Researcher: The target is large ribosomal subunit protein bL21 from Actinomycetota.

Target sequence: MYAVIATGGKQVRVAEGQQVHVELLGLEQGASVDFTPVLVVDGDTVLATPTQLAGSKVSGRIVGSAAGPKINGFTYKRRTNQRRRYGHRQHYQVVEITSIAKG

Starting nanobody, numbered sequentially like the target: QLQLVESGGGLVQAGGSMRLSCAASGSIDNYWVGWHRQAPGKQRELVAAIRDDITYYDDSVKGRFTISRDNTKNTVYLQMNSLKVEDTAVYYCARSDERNIRYYDYWGQGTQVTVSS

Predicted structure:
Amino acid sequence: MYAVIATGGKQVRVAEGQQVHVELLGLEQGASVDFTPVLVVDGDTVLATPTQLAGSKVSGRIVGSAAGPKINGFTYKRRTNQRRRYGHRQHYQVVEITSIAKG
Amino acid sequence: QLQLVESGGGLVQAGGSMRLSCAASGSIDNYWVGWHRQAPGKQRELVAAIRDDITYYDDSVKGRFTISRDNTKNTVYLQMNSLKVEDTAVYYCARSDERNIRYYDYWGQGTQVTVSS
Repeated sequence: MYAVIATGGKQVRVAEGQQVHVELLGLEQGASVDFTPVLVVDGDTVLATPTQLAGSKVSGRIVGSAAGPKINGFTYKRRTNQRRRYGHRQHYQVVEITSIAKG
Repeated sequence: QLQLVESGGGLVQAGGSMRLSCAASGSIDNYWVGWHRQAPGKQRELVAAIRDDITYYDDSVKGRFTISRDNTKNTVYLQMNSLKVEDTAVYYCARSDERNIRYYDYWGQGTQVTVSS
């Protein structure tokens, strides 16, 4: 069984036990957070509409943080010693998926 | 200037249910909206928060409270079930200026919730 969640302007496929990167939430390590999925797939069963997804929940726990890839692909020769101020890397929280519940 | 108006508070017996509403006069998209409570003599504490499709609950209310949002009414709800006397507090709705769940800049005036035994 897997679900799709929307985070940081993109959709991410997740399964129980998987770690995913999400935008910084301000939550401490060990805190729990829930996501409302946009899709749940369980074998041949697909939940894709709001009515089908009612009560569905993807639960996770903050397990750490990570630096993401460089966001802008602009030439770094124009970017000077202020790179960290201009977001050369986005920072993310790492969420471990602890459960996926169908509604 | 963002305004937050809480409603739905009142008196309820232990074990009962109540729904609080927080109507916002401005955008709450991509911001945390959090319900906080303050019992007499205690510090204000975050109870539940929602940002878009992401929700958070304090351990003391997990499984009993549900936060939700109605996008068409620009309103955030707190459904409170299985209420206990220790849930008695003034409940405040707040929105963060930042995308940090722990810092809030706009606050409603609060609504009293009283749970009697």

Modeller: Every structure and effect here is computed rather than measured, with outcomes resting on a structure prediction model's score for the interface.

Researcher: Binder I101, in CDR3, makes a backbone hydrogen bond with target L25 and rests against G26 and L27. What does I101M do?

Modeller: It is expected to hurt badly. The mutant has no reliable placement, so perhaps the longer, more flexible methionine supports this version of the loop less well.

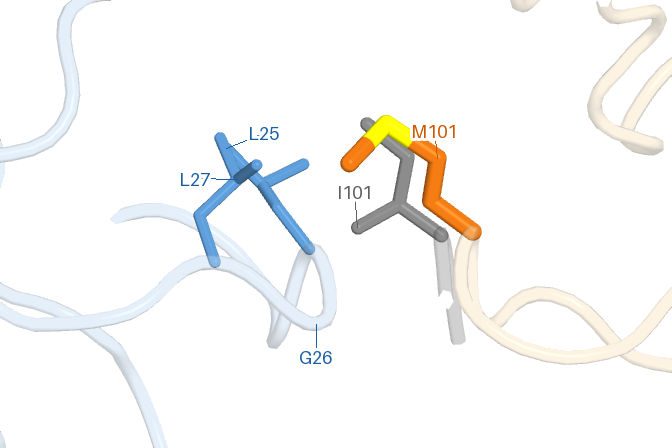
I101M near target L25, G26 and L27, with the old side chain gray, the new one orange and target residues blue. These views use one predicted model apiece and draw its polar contacts as dashes; a bond that most other predictions lack is treated as absent in the text.

Researcher: In CDR2, R51 forms a salt bridge with target E23. What about R51E?

Modeller: That mutant is inferior by the score. Its binding position is uncertain, plausibly because attraction to E23 becomes repulsion.

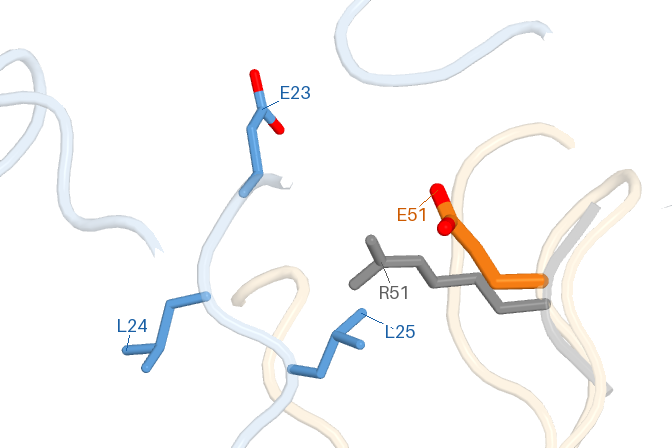
R51E beside target E23, L24 and L25.

Researcher: Y56 leans on target L27, and R102 pairs with target E28. How do Y56H and R102K fare together?

Modeller: They are expected to help, and both enter the working design. H56 keeps the L27 contact and hydrogen-bonds to the backbone of target S32, while K102 retains the salt bridge and lies against E28. Either addition could account for the gain.

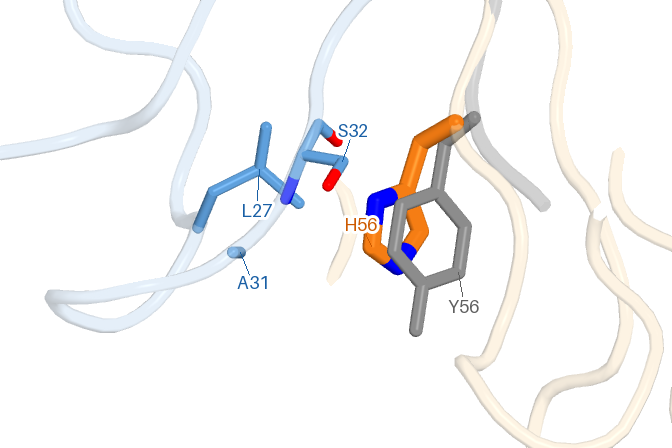
Y56H with target L27, A31 and S32.

Researcher: What about I101Y with K102R, where isoleucine meets target L25 through L27 and lysine pairs with E28?

Modeller: The pair is far inferior by the score, and no dependable complex emerges. Arginine was tolerated at the start, so tyrosine's bulk is the likelier problem, though it isn't isolated.

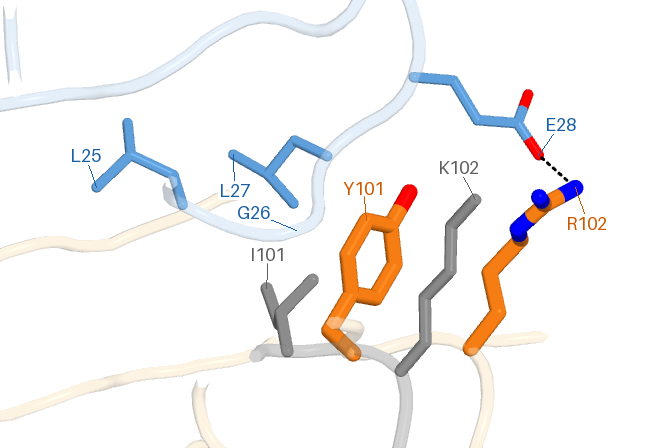
I101Y and K102R near target L25, G26, L27 and E28.

Researcher: T55 bonds backbone to backbone with target D34, which binder Y57 only grazes. What follows from T55P and Y57H?

Modeller: They are expected to hurt greatly, leaving the docking unresolved. Proline lacks a backbone NH and may disrupt pairing with the target strand, although histidine could contribute.

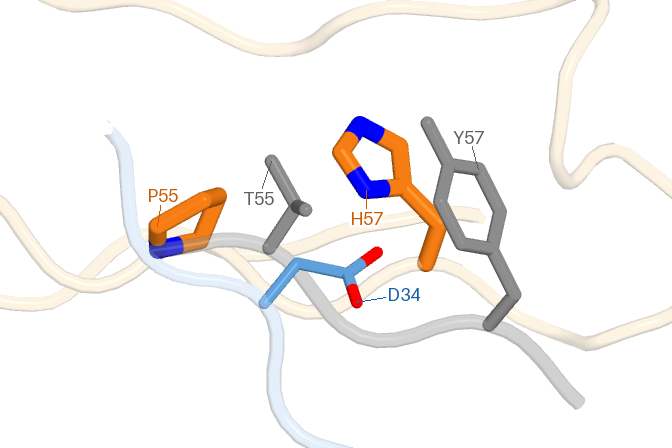
T55P and Y57H beside target D34.

Researcher: Take H56Y, K102R, Y103E and Y104F. H56 contacts target L27 and S32, K102 pairs with target E28, and neither tyrosine has a stable partner.

Modeller: By the score, this is inferior. Y56 still meets L27 but lacks the S32 bond, and R102 merely brushes target G26. Losing those polar contacts may explain it.

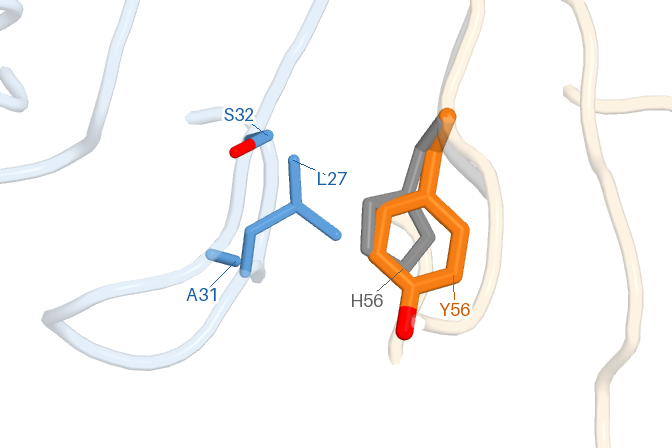
H56Y with target L27, A31 and S32.

Researcher: And R51Y, I54P, N100F and K102Y? On the target, the old residues respectively pair with E23, rest on F35, skim L25 and G26, and pair with E28.

Modeller: The combination is expected to hurt severely. No convincing arrangement is predicted, perhaps because it removes two salt bridges while putting proline into the paired segment.

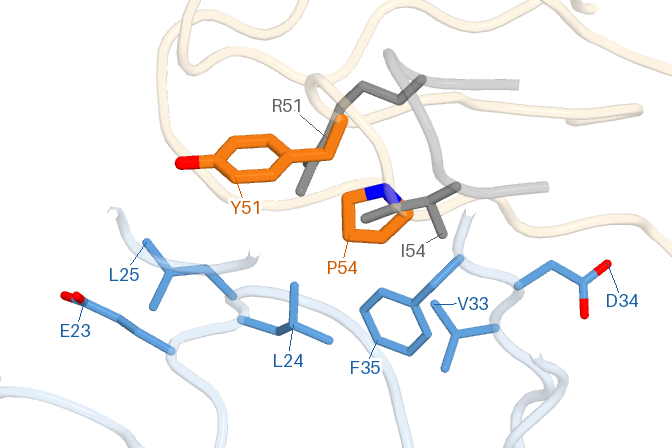
I54P and R51Y near target E23 to L25 and V33 to F35.

Researcher: D53 sits against target T36, their backbones bonded. What if D53G accompanies K102Y, which replaces the partner of target E28?

Modeller: The result is inferior by the score. G53 still bonds to T36 but loses the packing, Y102 makes only glancing contacts, and binder I101 loses its bond to target L25. Both loops probably sit less securely.

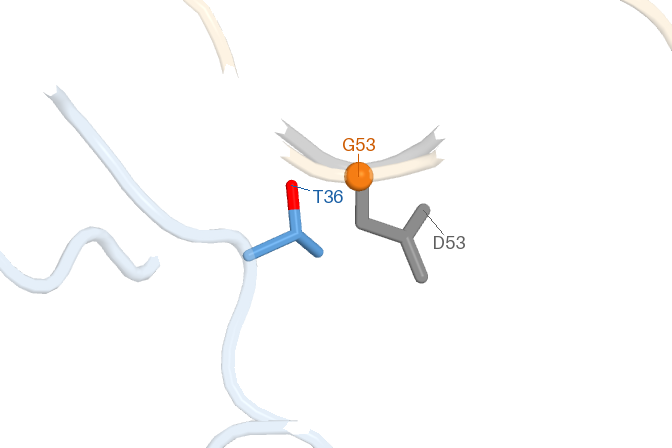
D53G beside target T36.

Researcher: How does R51F alone do, replacing the arginine paired with target E23?

Modeller: It is expected to hurt. Phenylalanine settles against target L25, and binder I54 gains contact with target V33, but this nonpolar packing apparently cannot repay the lost salt bridge.

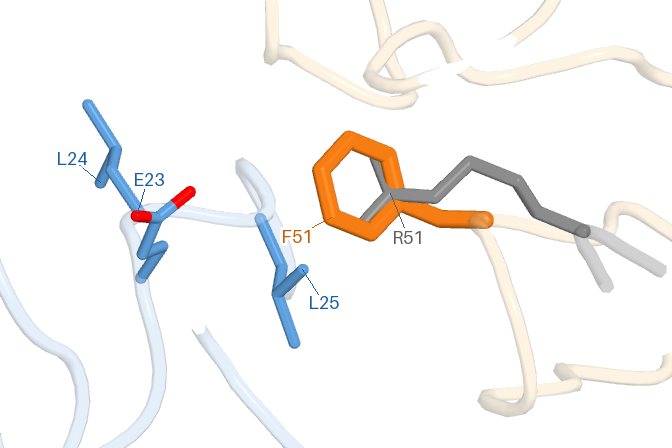
R51F with target E23, L24 and L25.

Researcher: Suppose that same arginine takes the edit R51Y, alongside Y57P at the light contact with target D34.

Modeller: This mutant is inferior to the working design by the score. Y51 hydrogen-bonds to target E23 and meets L25, while binder W32 and I54 gain packing on target L27 and V33. Losing the salt bridge and binder I101's bond to L25 may outweigh those gains.

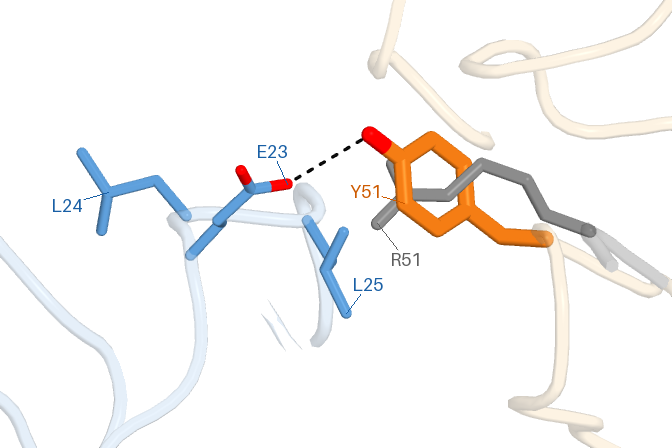
R51Y with target E23, L24 and L25.

Researcher: What does D53L do at the backbone bond and packing contact with target T36?

Modeller: It is expected to help, and the working design takes it on. Both contacts persist, so they don't explain the gain. Leucine may suit the surroundings near target V38 better than a charged group does.

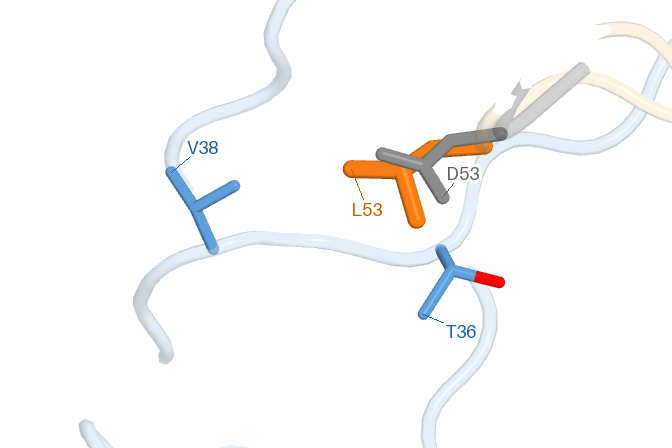
D53L near target T36 and V38.

Researcher: Consider L53Y, I54N, I101T and K102W. Their present target partners are, in order, T36, F35, L25 through L27, and E28.

Modeller: The score rates that far inferior, and the nanobody has no trustworthy position. Making two nonpolar contacts more polar could be responsible, as could the added aromatic bulk.

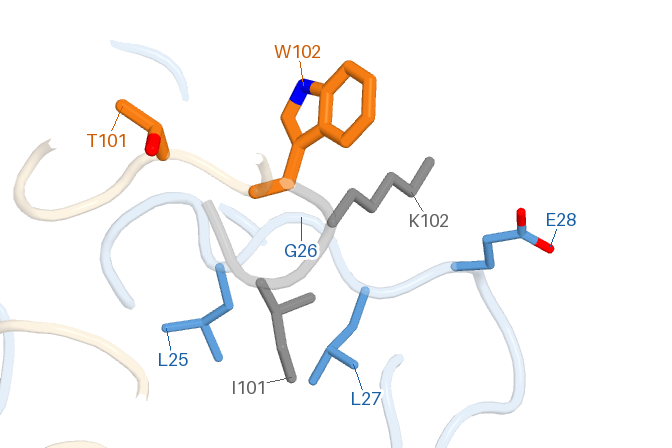
K102W and I101T laid onto the earlier design's pose, near target L25 to E28.

Researcher: What about Y57N, E98G, N100I and I101M? Y57 grazes target D34, E98 has no regular partner, N100 skims target L25 and G26, and I101 holds target L25 through L27.

Modeller: This mutant is superior by the score and becomes the working design. N57 makes a backbone hydrogen bond to target S32, I100 rests on target L24, and M101 preserves isoleucine's contacts. Binder W32 gains a bond to target L25's backbone and binder D59 a salt bridge with target R61, while binder K62 loses its bond to S32. Since I101M alone was expected to hurt badly, methionine's effect seems to depend on its surroundings. No single edit can take the credit.

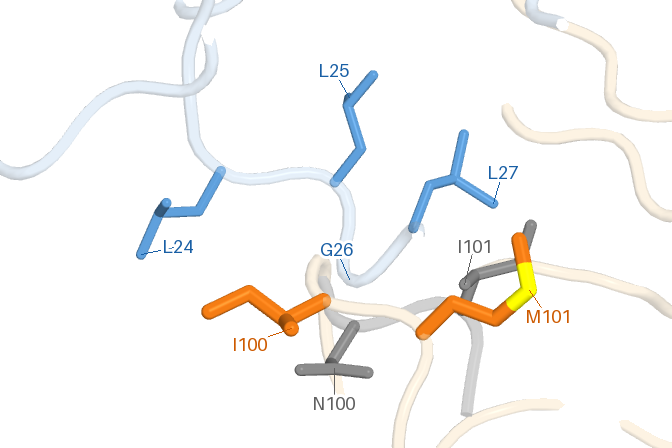
I101M and N100I with target L24, L25, G26 and L27.

Researcher: R51 and R99 both pair with target E23, L53 meets target T36, and N57 bonds to target S32. How do R51D, L53D, N57D and R99L fare?

Modeller: They are expected to hurt a great deal, with no credible complex predicted. Removing both arginines and adding three acids probably makes the approach to E23 unfavorable.

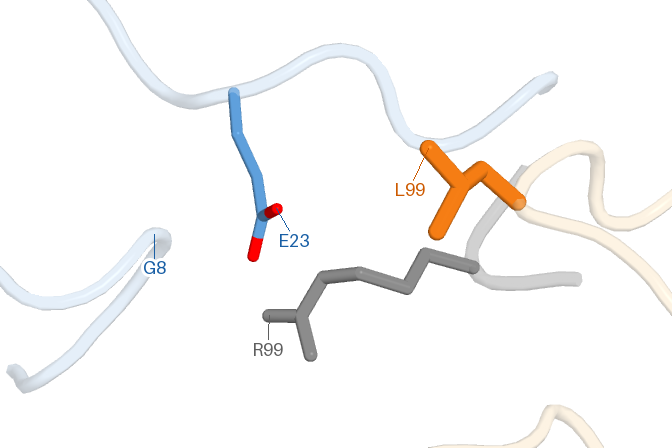
R99L laid onto the earlier design's pose, near target G8 and E23.

Researcher: And R51N, L53K, T55Y and M101F, at the contacts with target E23, T36, D34 and L25 through L27?

Modeller: That set is far inferior by the score. Its placement is unreliable, so a lost salt bridge and crowding by the new rings are only possible causes.

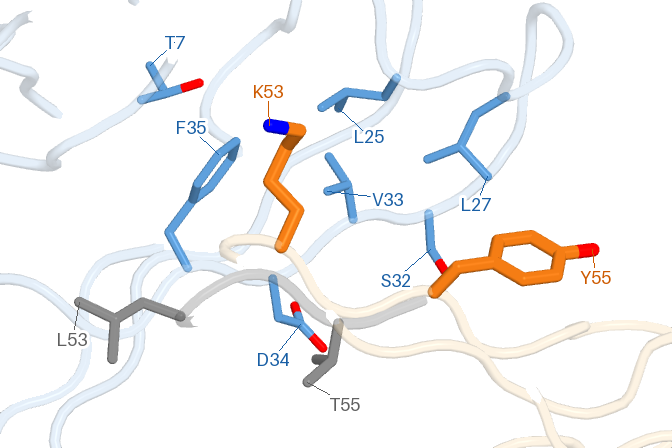
L53K and T55Y laid onto the earlier design's pose, near target T7, L25, L27 and S32 to F35.

Researcher: M101 bonds to target L25's backbone and covers G26 and L27. What does M101L change?

Modeller: The score is about level, so methionine stays. Leucine keeps the backbone bond and G26 contact, suggesting that this residue's packing on L27 is dispensable here.

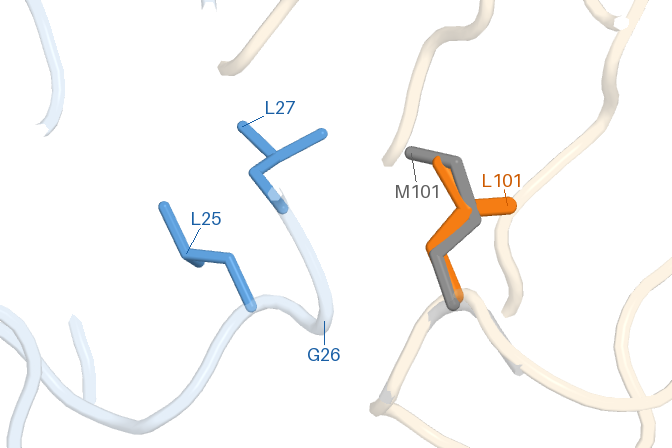
M101L beside target L25, G26 and L27.

Researcher: How about L53G, D97S, M101Y and K102L? L53 meets target T36 and M101 target L25 through L27, while D97 and, by now, K102 lack lasting contacts.

Modeller: Together they are expected to hurt sharply. G53 bonds to T36 without packing, Y101 keeps methionine's contacts, and L102 brushes target G26. Binder N57 and D59 lose their links to target S32 and R61, suggesting a loosening around CDR2 that can't be assigned to one edit.

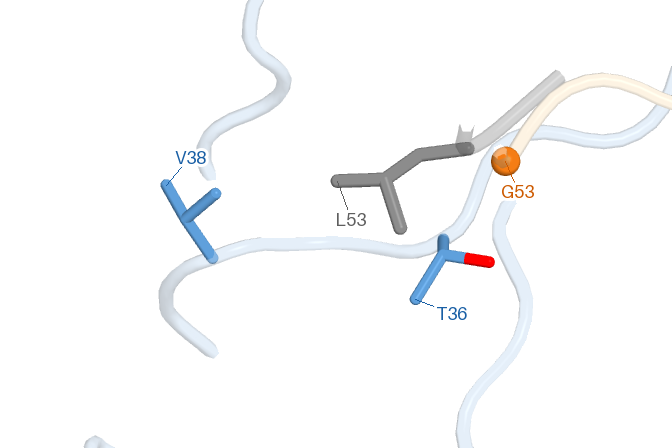
L53G near target T36 and V38.

Researcher: Which design comes out best overall?

Modeller: The one carrying D53L, Y56H, Y57N, E98G, N100I, I101M and R102K. It is far superior to the start by the score, and its interface is predicted with confidence.

Its sequence: QLQLVESGGGLVQAGGSMRLSCAASGSIDNYWVGWHRQAPGKQRELVAAIRDLITHNDDSVKGRFTISRDNTKNTVYLQMNSLKVEDTAVYYCARSDGRIMKYYDYWGQGTQVTVSS

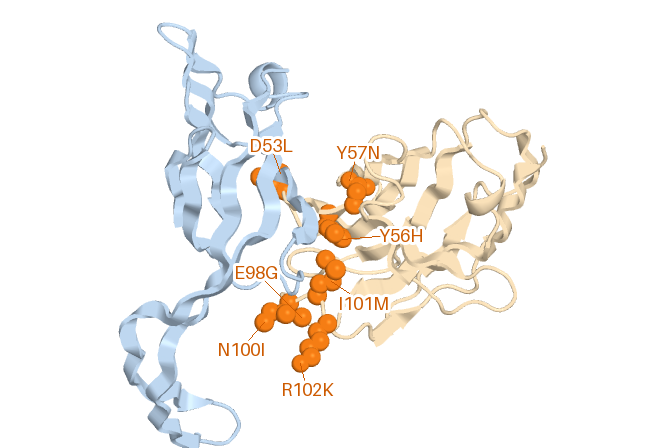
The final complex, with the target pale blue, the binder pale orange and side chains that differ from the start as orange spheres.

Researcher: What does this target want from a binder?

Modeller: The predictions favor backbone pairing in two places: binder 53 and 55 with target T36 and D34, and binder 101 with target L25. Nonpolar side chains surround these bonds, with binder L53, I54, W32 and I100 on target T36, F35, L25 and L24 respectively. Position 101 suits an aliphatic residue matched to its setting: isoleucine in the starting design, methionine or leucine in the final one.

Among polar contacts, they favor arginine at binder 51 facing target E23, joined by binder R99. The best design also has H56 and N57 bonding to target S32, and D59 pairing with target R61, though their separate contributions are unknown.

The predictions argue against replacing binder R51. Mutants with proline at 54, 55 or 57, glycine at 53 or an aromatic ring at 101 are also disfavored, although each of those edits appears only alongside others.